Designing a minibinder against a Sua5/YciO/YrdC/YwlC family protein

The surface that the binder covered, on this Sua5/YciO/YrdC/YwlC family protein from Alteromonadaceae, was made of hydrophobic strand residues bordered by loops that carry charged and polar side chains. The binder, 70 residues long, lay across it with its first helix and reached one edge with its second.

Target sequence: MLATESKQLGALFHQGQVFAYPTEAVFGLGCDPLNEQAVNRLLELKQRPVEKGLILVADTWERVADYVDIQQLSESQLKDVLATWPGFITWLLPRSDKAPEWITGGSPLIAIRVSAHPVVQAICASVQSTLVSTSANLTGQDAIKNRQQLEQVFQDKVVYIDGELGGAEKPSQIRNALDGQIIRGN

Starting binder sequence: NAWALFFGAASWYLNELRDDFEKIVRRAKEGRDPEKVRKELEKLIKEFEEFIEDFPKRYERVEEEERKRQ

Predicted complex (target, then binder):
């Protein structure tokens, strides 16, 4: 990602644009998680109910640590979570009071992934923030893995970020940090 | 409290399960081979059975955590 594109990306992000970007397995949709209007627009594009919650994806734990109530985790639970990151795993963690309700969907848990994917890393560094992350598809439909199909579905409603999918066949595993239970396998 | 966290995780799991089921239904309506649909349903059922199989352990852990908070 060029420095000029980084400045433009930051401006678009802070304006509340929705981005379509490559991830480890599928294209994702993302936006500024602190911008409720942007998140609501993302949910409308996907036809996704807010109650299902959204994942935050970040380049580092520090981007998202404030959204987690670490006092509800043991030292070993937190250590086990952090040991998997950066990596292709999403954890459900107790949310803090700073976690936006439009992200958690009213749940006491927040879903977080610290990703090693180079495009995700570059976006987070450029915008100096974590991103909303959800698969780039309409709810109930298969994930989109082809750029032309992505453009057919979302048209000019999103900002498209160039890059390659990371080669994974399935979306990330989701696990409960409190007991290690697999919520979604891959 | 510990019960809220437990049911929050269970709720996330059930949403994932429902999404998978809805995809199977959509594929069937689009004319997918019935044998493939059956295999997809069997896989989904096995995943749910594994979730339920571990339920007593998770329930006992939640009871223990809630007692510690009293």

All structures and binding effects described here were computed, so however plausible, they remain unmeasured predictions. Each round made its replacements in the running best binder, which at first was the starting design.

Round 1 changed Tyr13 to His and Arg18 to Glu, both in the first helix. Tyr13 had rested against the target's Ile183, and Arg18 had no lasting contact. This variant was predicted to bind more strongly than the starting design, and it became the running best. His13 stayed against Ile183 and added hydrogen bonds to its backbone and to the target's Gln181, while Glu18 formed a salt bridge with the target's Lys52. The binder's Trp12 lost touch with Ile183. A compact polar ring and an acid facing a lysine could each explain the gain, but neither was tested alone.

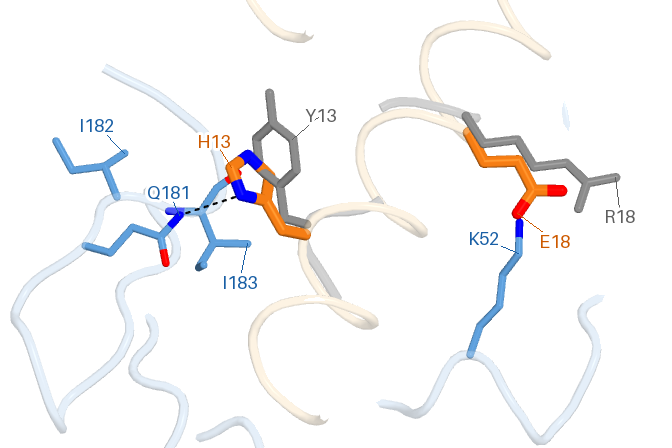
Tyr13 to His and Arg18 to Glu near the target's Lys52, Gln181 and Ile183, with old side chains gray, new ones orange and target residues blue. Each close-up shows one of several predicted models, with close polar atoms joined by dashes; the description keeps to bonds found in a majority of the models.

Round 2 changed Leu5 to Ile, His13 to Lys and Arg27 to Asp. Leu5 had nestled among the target's Pro94, Pro108, Leu109 and Leu178, His13 had bonded to Gln181 and Ile183, and Arg27 had paired with the target's Asp142. Per the model, these replacements probably lowered affinity, and they were dropped. Ile5 reached only the leucines, Lys13 kept Ile183 but lost Gln181, and Asp27 put a negative charge beside Asp142. The binder's Lys23 picked up a salt bridge with Asp142, but charge repulsion and the lost contacts may have outweighed it.

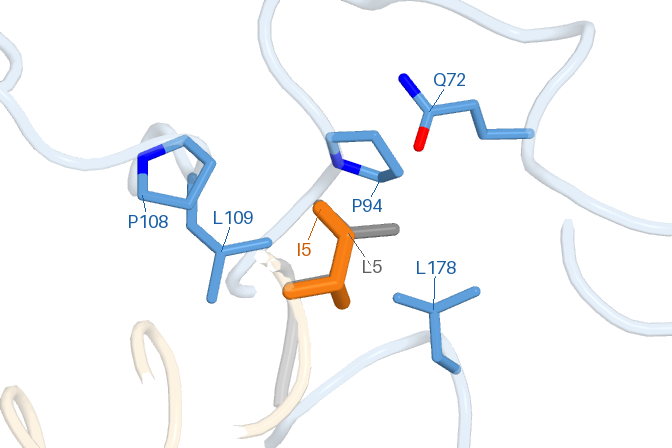
Leu5 to Ile beside the target's Pro94, Pro108, Leu109 and Leu178.

Round 3 changed Ala4 to Gly, Lys23 to Arg and Arg26 to Lys. Ala4 had grazed the target's Pro108. Lys23 and Arg26 had both leaned on the target's Gly140, and Arg26 had also bonded to that glycine's backbone, touched Gln141 and paired with Asp142. Introducing the three gave no real shift in predicted binding, so the running best stood. Gly4 still grazed Pro108, Arg23 only skimmed the Gly140 loop, and Lys26 retained just Gln141. The polar contacts of Arg26 seemed to be worth little, perhaps because water competes for them at the rim.

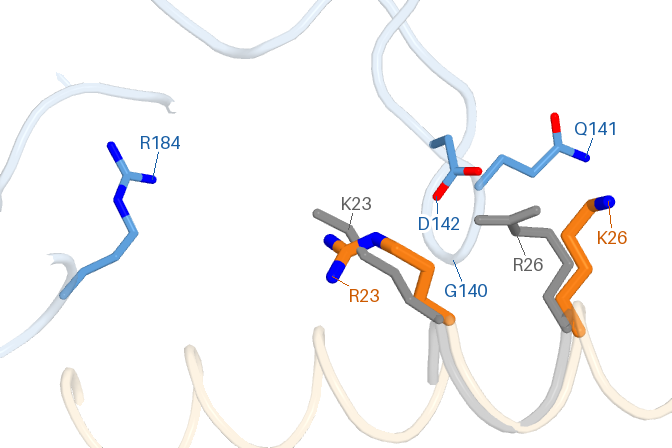
Arg26 to Lys and Lys23 to Arg beside the target's Gly140, Gln141 and Asp142.

Round 4 changed Gly8 to Phe in the first helix and Arg58 to Glu in the second. Gly8 had sat in light contact with the target's Ser107, Pro108 and Leu109, while Arg58 had paired with the target's Asp179 and lain against Gln181. The variant was predicted to be a far weaker binder than the running best and was discarded. It could not be placed reliably on the target, so its contacts are unknown. A phenyl ring may not fit where glycine let the helix approach closely, and Glu58 could be repelled by Asp179. Either or both may have been responsible.

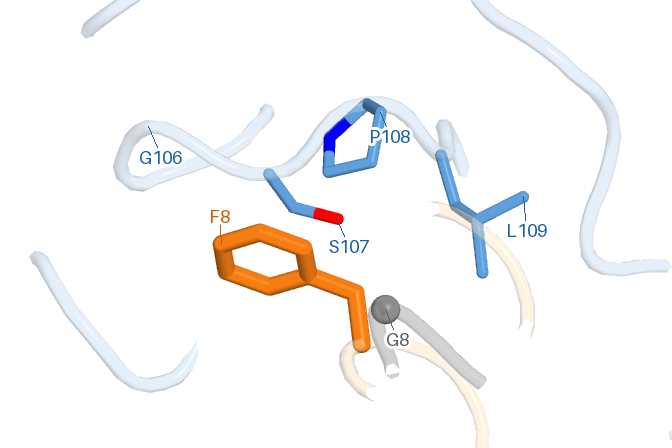
Gly8 to Phe beside the target's Ser107, Pro108 and Leu109.

Round 5 changed Arg26 to Gln and Arg27 to Gln, replacing both arginines that had paired with the target's Asp142. Per the model, this probably did not alter affinity, and the running best was retained. Gln26 rested on the target's Gly140, and Gln27 had no regular partner. Since both salt bridges went without evident cost, Asp142 appeared not to need a positive charge opposite it.

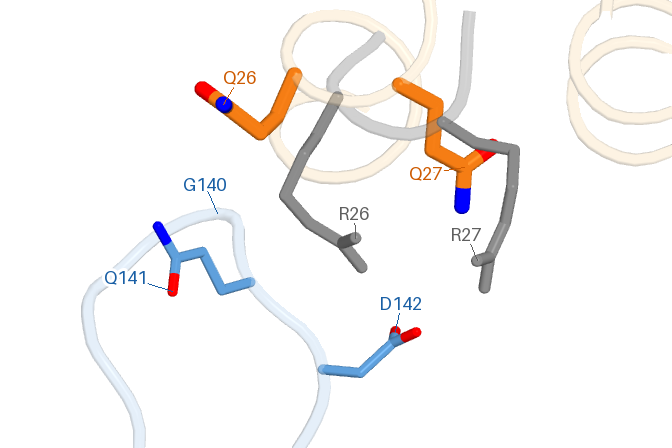
Arg26 to Gln and Arg27 to Gln near the target's Gly140, Gln141 and Asp142.

Round 6 changed Glu22 to Leu and, in the second helix, Glu50 to Gln. Glu22 had formed a salt bridge with the target's Lys52, and Glu50 had no persistent contact. Introducing the pair left predicted binding about where it was, and neither was kept. Leu22 just brushed the target's Gly140, Gln50 remained unengaged, and the binder's His13 and Arg26 lost their hydrogen bonds to the target backbone. Glu22 may have been redundant, since the binder's Glu18 and Asp19 also served Lys52.

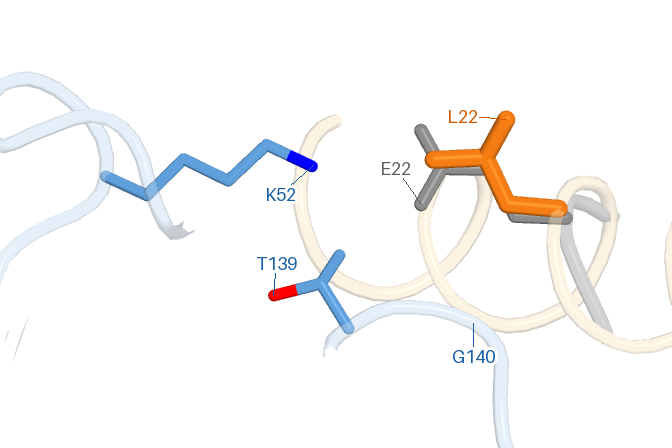
Glu22 to Leu near the target's Lys52, Thr139 and Gly140.

Round 7 changed Leu5 to Ser, His13 to Gln and Asp19 to Asn. Leu5 had occupied the target's proline and leucine patch, His13 had bonded to Gln181 and Ile183, and Asp19 had formed salt bridges with the target's Arg48 and Lys52. This variant was predicted to bind more weakly than the running best and was set aside. Ser5 made only faint contact, Gln13 kept the bond to Gln181 but not the one to the Ile183 backbone, and Asn19 offered just a hydrogen bond to Lys52. Losing the charge between two basic residues was a plausible cause, though the other replacements could have contributed.

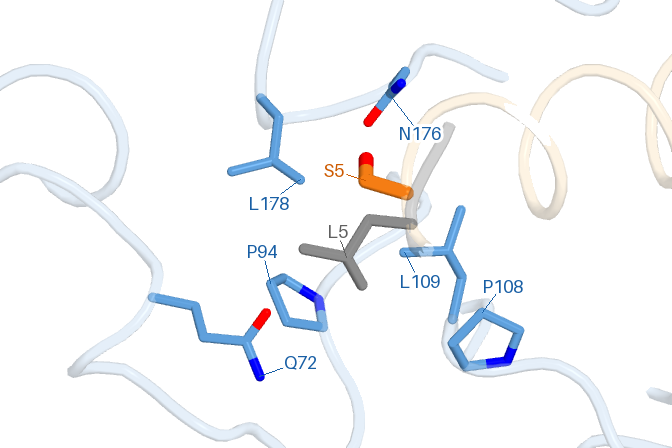
Leu5 to Ser near the target's Pro94, Pro108, Leu109, Asn176 and Leu178.

Round 8 changed Glu22 to Tyr and Arg27 to His, replacing partners of the target's Lys52 and Asp142, respectively. Per the model, affinity was probably unaffected, and the running best stayed. Tyr22 skimmed the target's Gly140, His27 hydrogen bonded to Asp142, and the binder's Arg32 gained a salt bridge with that same aspartate. This edge seemed able to swap one polar partner for another, and it gave the tyrosine ring little to lie against.

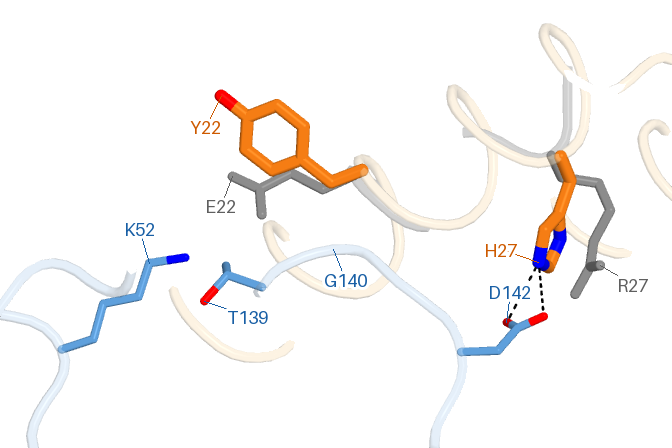
Glu22 to Tyr and Arg27 to His near the target's Lys52, Gly140 and Asp142.

Round 9 changed Arg26 to Ala and Arg61 to His. Arg26 had spanned the target's Gly140, Gln141 and Asp142, and Arg61, in the second helix, had paired with the target's Asp179. Introducing both produced no appreciable change in predicted binding, and they were not adopted. Ala26 only grazed Gly140, and His61 found no stable partner. Both arginines looked dispensable, Arg61 possibly because the binder's Arg58 also paired with Asp179.

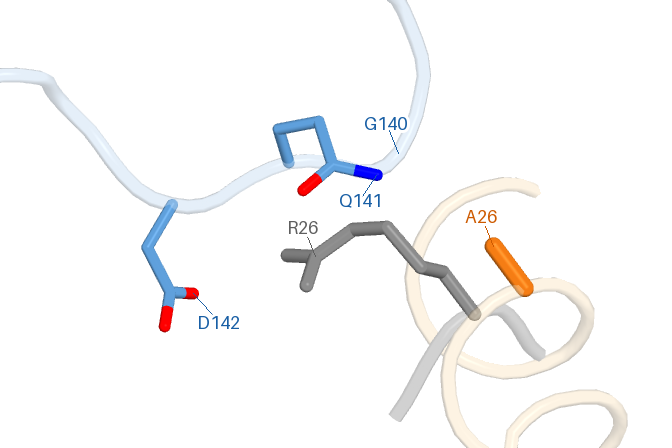
Arg26 to Ala beside the target's Gly140, Gln141 and Asp142.

Round 10 changed Glu22 to Asp, Arg26 to Gln and Arg27 to Gln. The glutamate had paired with the target's Lys52, and the arginines with its Asp142. In predicted binding, the variant was much the same as the running best, which was kept. Asp22 preserved the salt bridge despite being shorter, and the glutamines behaved as in round 5. The binder's His13 lost its bond to the Ile183 backbone, which, as in round 6, suggested that this bond was not essential by itself.

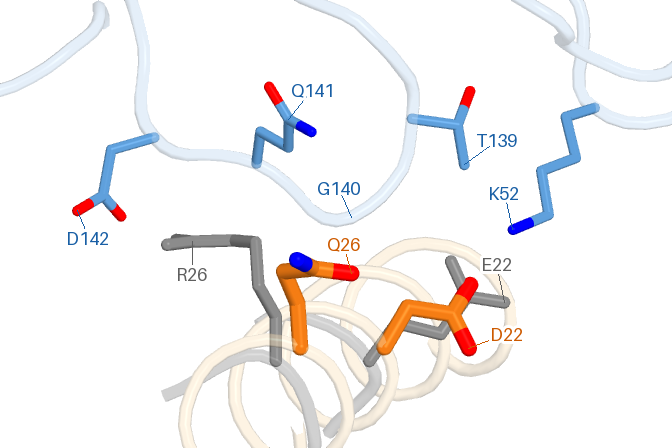
Arg26 to Gln and Glu22 to Asp near the target's Lys52, Gly140 and Asp142.

Round 11 changed Asp19 to Gln and Arg27 to Leu. Asp19 had bridged the target's Arg48 and Lys52, and Arg27 had paired with its Asp142. Per the model, these replacements probably reduced affinity, and they were dropped. Gln19 scarcely reached Arg48, Leu27 made no lasting contact, and the binder's His13 again lost its backbone bond. Because the Arg27 salt bridge had been given up harmlessly before, the missing charge at position 19 was the likelier cause, although a cost from leucine was not excluded.

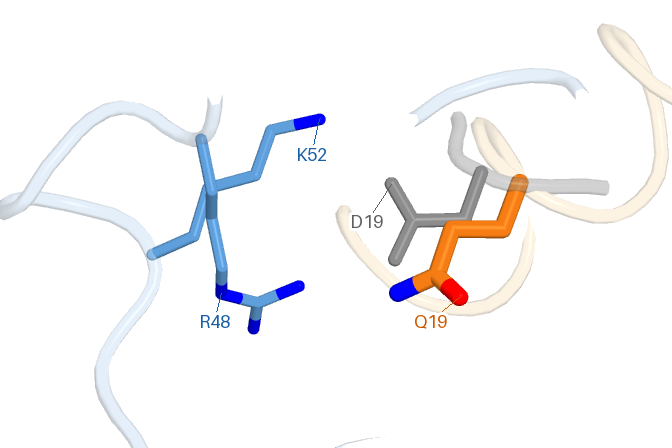
Asp19 to Gln beside the target's Arg48 and Lys52.

Round 12 changed Lys23 to Val, Arg26 to Asn and Leu44 to Trp. Lys23 had leaned on the target's Gly140, Arg26 had engaged the loop from Gly140 to Asp142, and Leu44, in the second helix, had no regular target contact. Introducing the three improved predicted binding, and this variant became the running best. Val23 lay against Gly140, Asn26 kept the hydrogen bond to its backbone, and Trp44 stayed off the target. Elsewhere in the binder, Glu22 settled against Gly140, Trp12 regained the target's Ile183, and Arg61 lost its salt bridge. Shorter side chains may have let the helix sit more snugly, or Trp44 may have acted within the binder, but the contacts did not single out a cause.

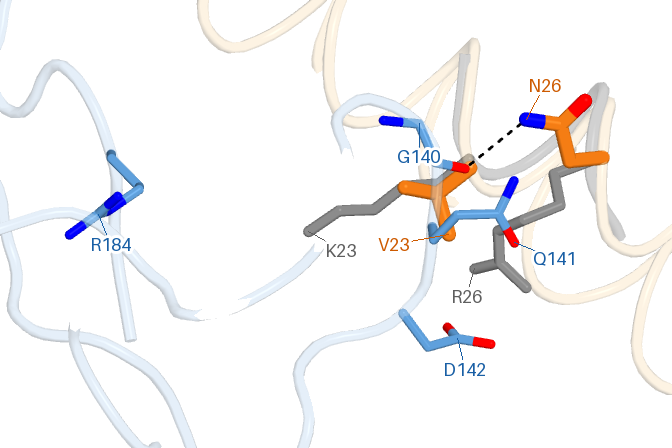
Arg26 to Asn and Lys23 to Val beside the target's Gly140, Gln141 and Asp142.

Round 13 changed Glu22 to Gln and Asn26 to His. Glu22 now rested on the target's Gly140, and Asn26 bonded to its backbone. The variant was predicted to bind about as well as the new running best and was not carried forward. Gln22 touched Gly140 only lightly, His26 moved against the target's Gln141, and the binder's Arg58 lost its salt bridge with Asp179. This argued against the Asn26 hydrogen bond as the sole source of the previous gain.

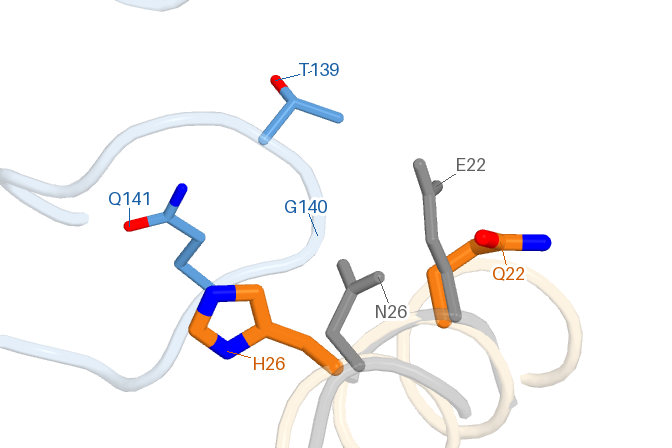
Asn26 to His and Glu22 to Gln near the target's Thr139, Gly140 and Gln141.

Round 14 changed Trp12 to Asp and Asp19 to Ala. Trp12 had lain among the target's Gly53, Leu92, Ala111, Ile174 and Ile183, and Asp19 had paired with its Arg48 and Lys52. Per the model, these replacements probably lowered affinity sharply, and they were rejected. Asp12 touched only Leu92, and Ala19 had no stable contact. A small charged group in place of a large ring would leave the hydrophobic surface poorly covered and be costly to bury. That probably compounded the loss of the Asp19 salt bridges, though the two effects were not separated.

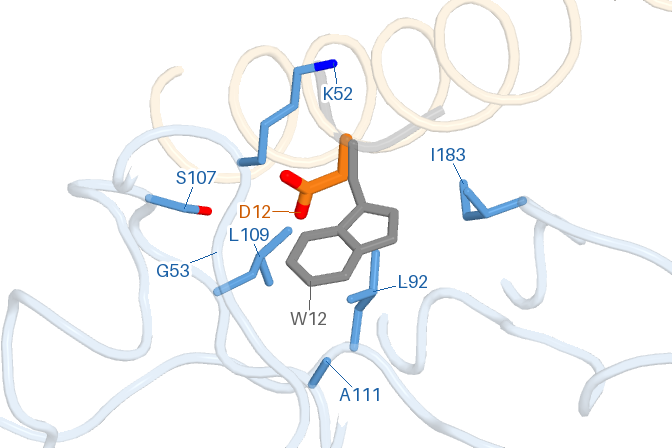
Trp12 to Asp among the target's Gly53, Leu92, Ala111 and Ile183.

Round 15 changed Ala2 to Leu, Ala4 to Ser and Leu5 to Asn. Ala2 had no lasting contact, Ala4 had grazed the target's Pro108, and Leu5 had touched its Pro94, Pro108, Leu109 and Leu178. Introducing these gave no clear shift in predicted binding, and the running best stood. Leu2 stayed off the target, Ser4 lay against Pro108, and Asn5 kept both leucine contacts while hydrogen bonding to the target's Gln72. The new contacts may have offset those lost. Position 5 thus did not strictly need a hydrophobic residue, so the declines in rounds 2 and 7 could not simply be blamed on losing Leu5.

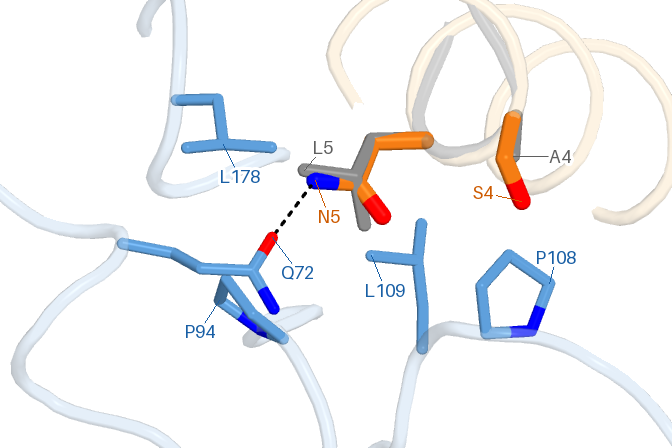
Leu5 to Asn and Ala4 to Ser near the target's Gln72, Pro108, Leu109 and Leu178.

The best design overall was the one from round 12, carrying Tyr13 to His, Arg18 to Glu, Lys23 to Val, Arg26 to Asn and Leu44 to Trp. It was predicted to bind better than the starting design, and its interface was modelled with confidence.

Final binder sequence: NAWALFFGAASWHLNELEDDFEVIVNRAKEGRDPEKVRKELEKWIKEFEEFIEDFPKRYERVEEEERKRQ

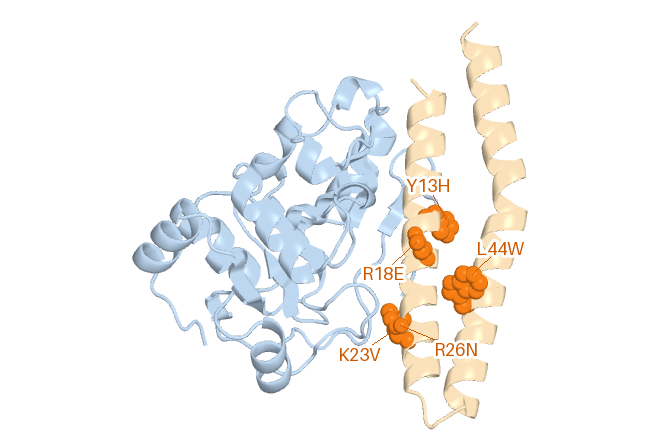
The whole final complex, with the target pale blue, the binder pale orange and the side chains that differ from the start shown as orange spheres.

The predictions favored a large aromatic residue at binder position 12, covering the target's Leu92, Ala111, Ile174 and Ile183, and an acid at position 19, facing its Arg48 and Lys52. Every variant that removed Asp19 had weaker predicted binding, though always alongside other replacements. His13, bonding to the target's Gln181 and Ile183, and Glu18, facing its Lys52, were favored as a pair. Val23, Asn26 and Trp44 were likewise favored as a group. Leu5 suited the target's proline and leucine patch, although Asn was tolerated there alongside Leu2 and Ser4. Binder positions 22 and 26 accepted varied side chains, and salt bridges to the target's Asp142 appeared optional.

The choices to avoid, each inferred from combined replacements, were a small charged residue at position 12, a neutral one at 19, bulk at 8, and acids at 27 or 58, where they would face the target's Asp142 and Asp179.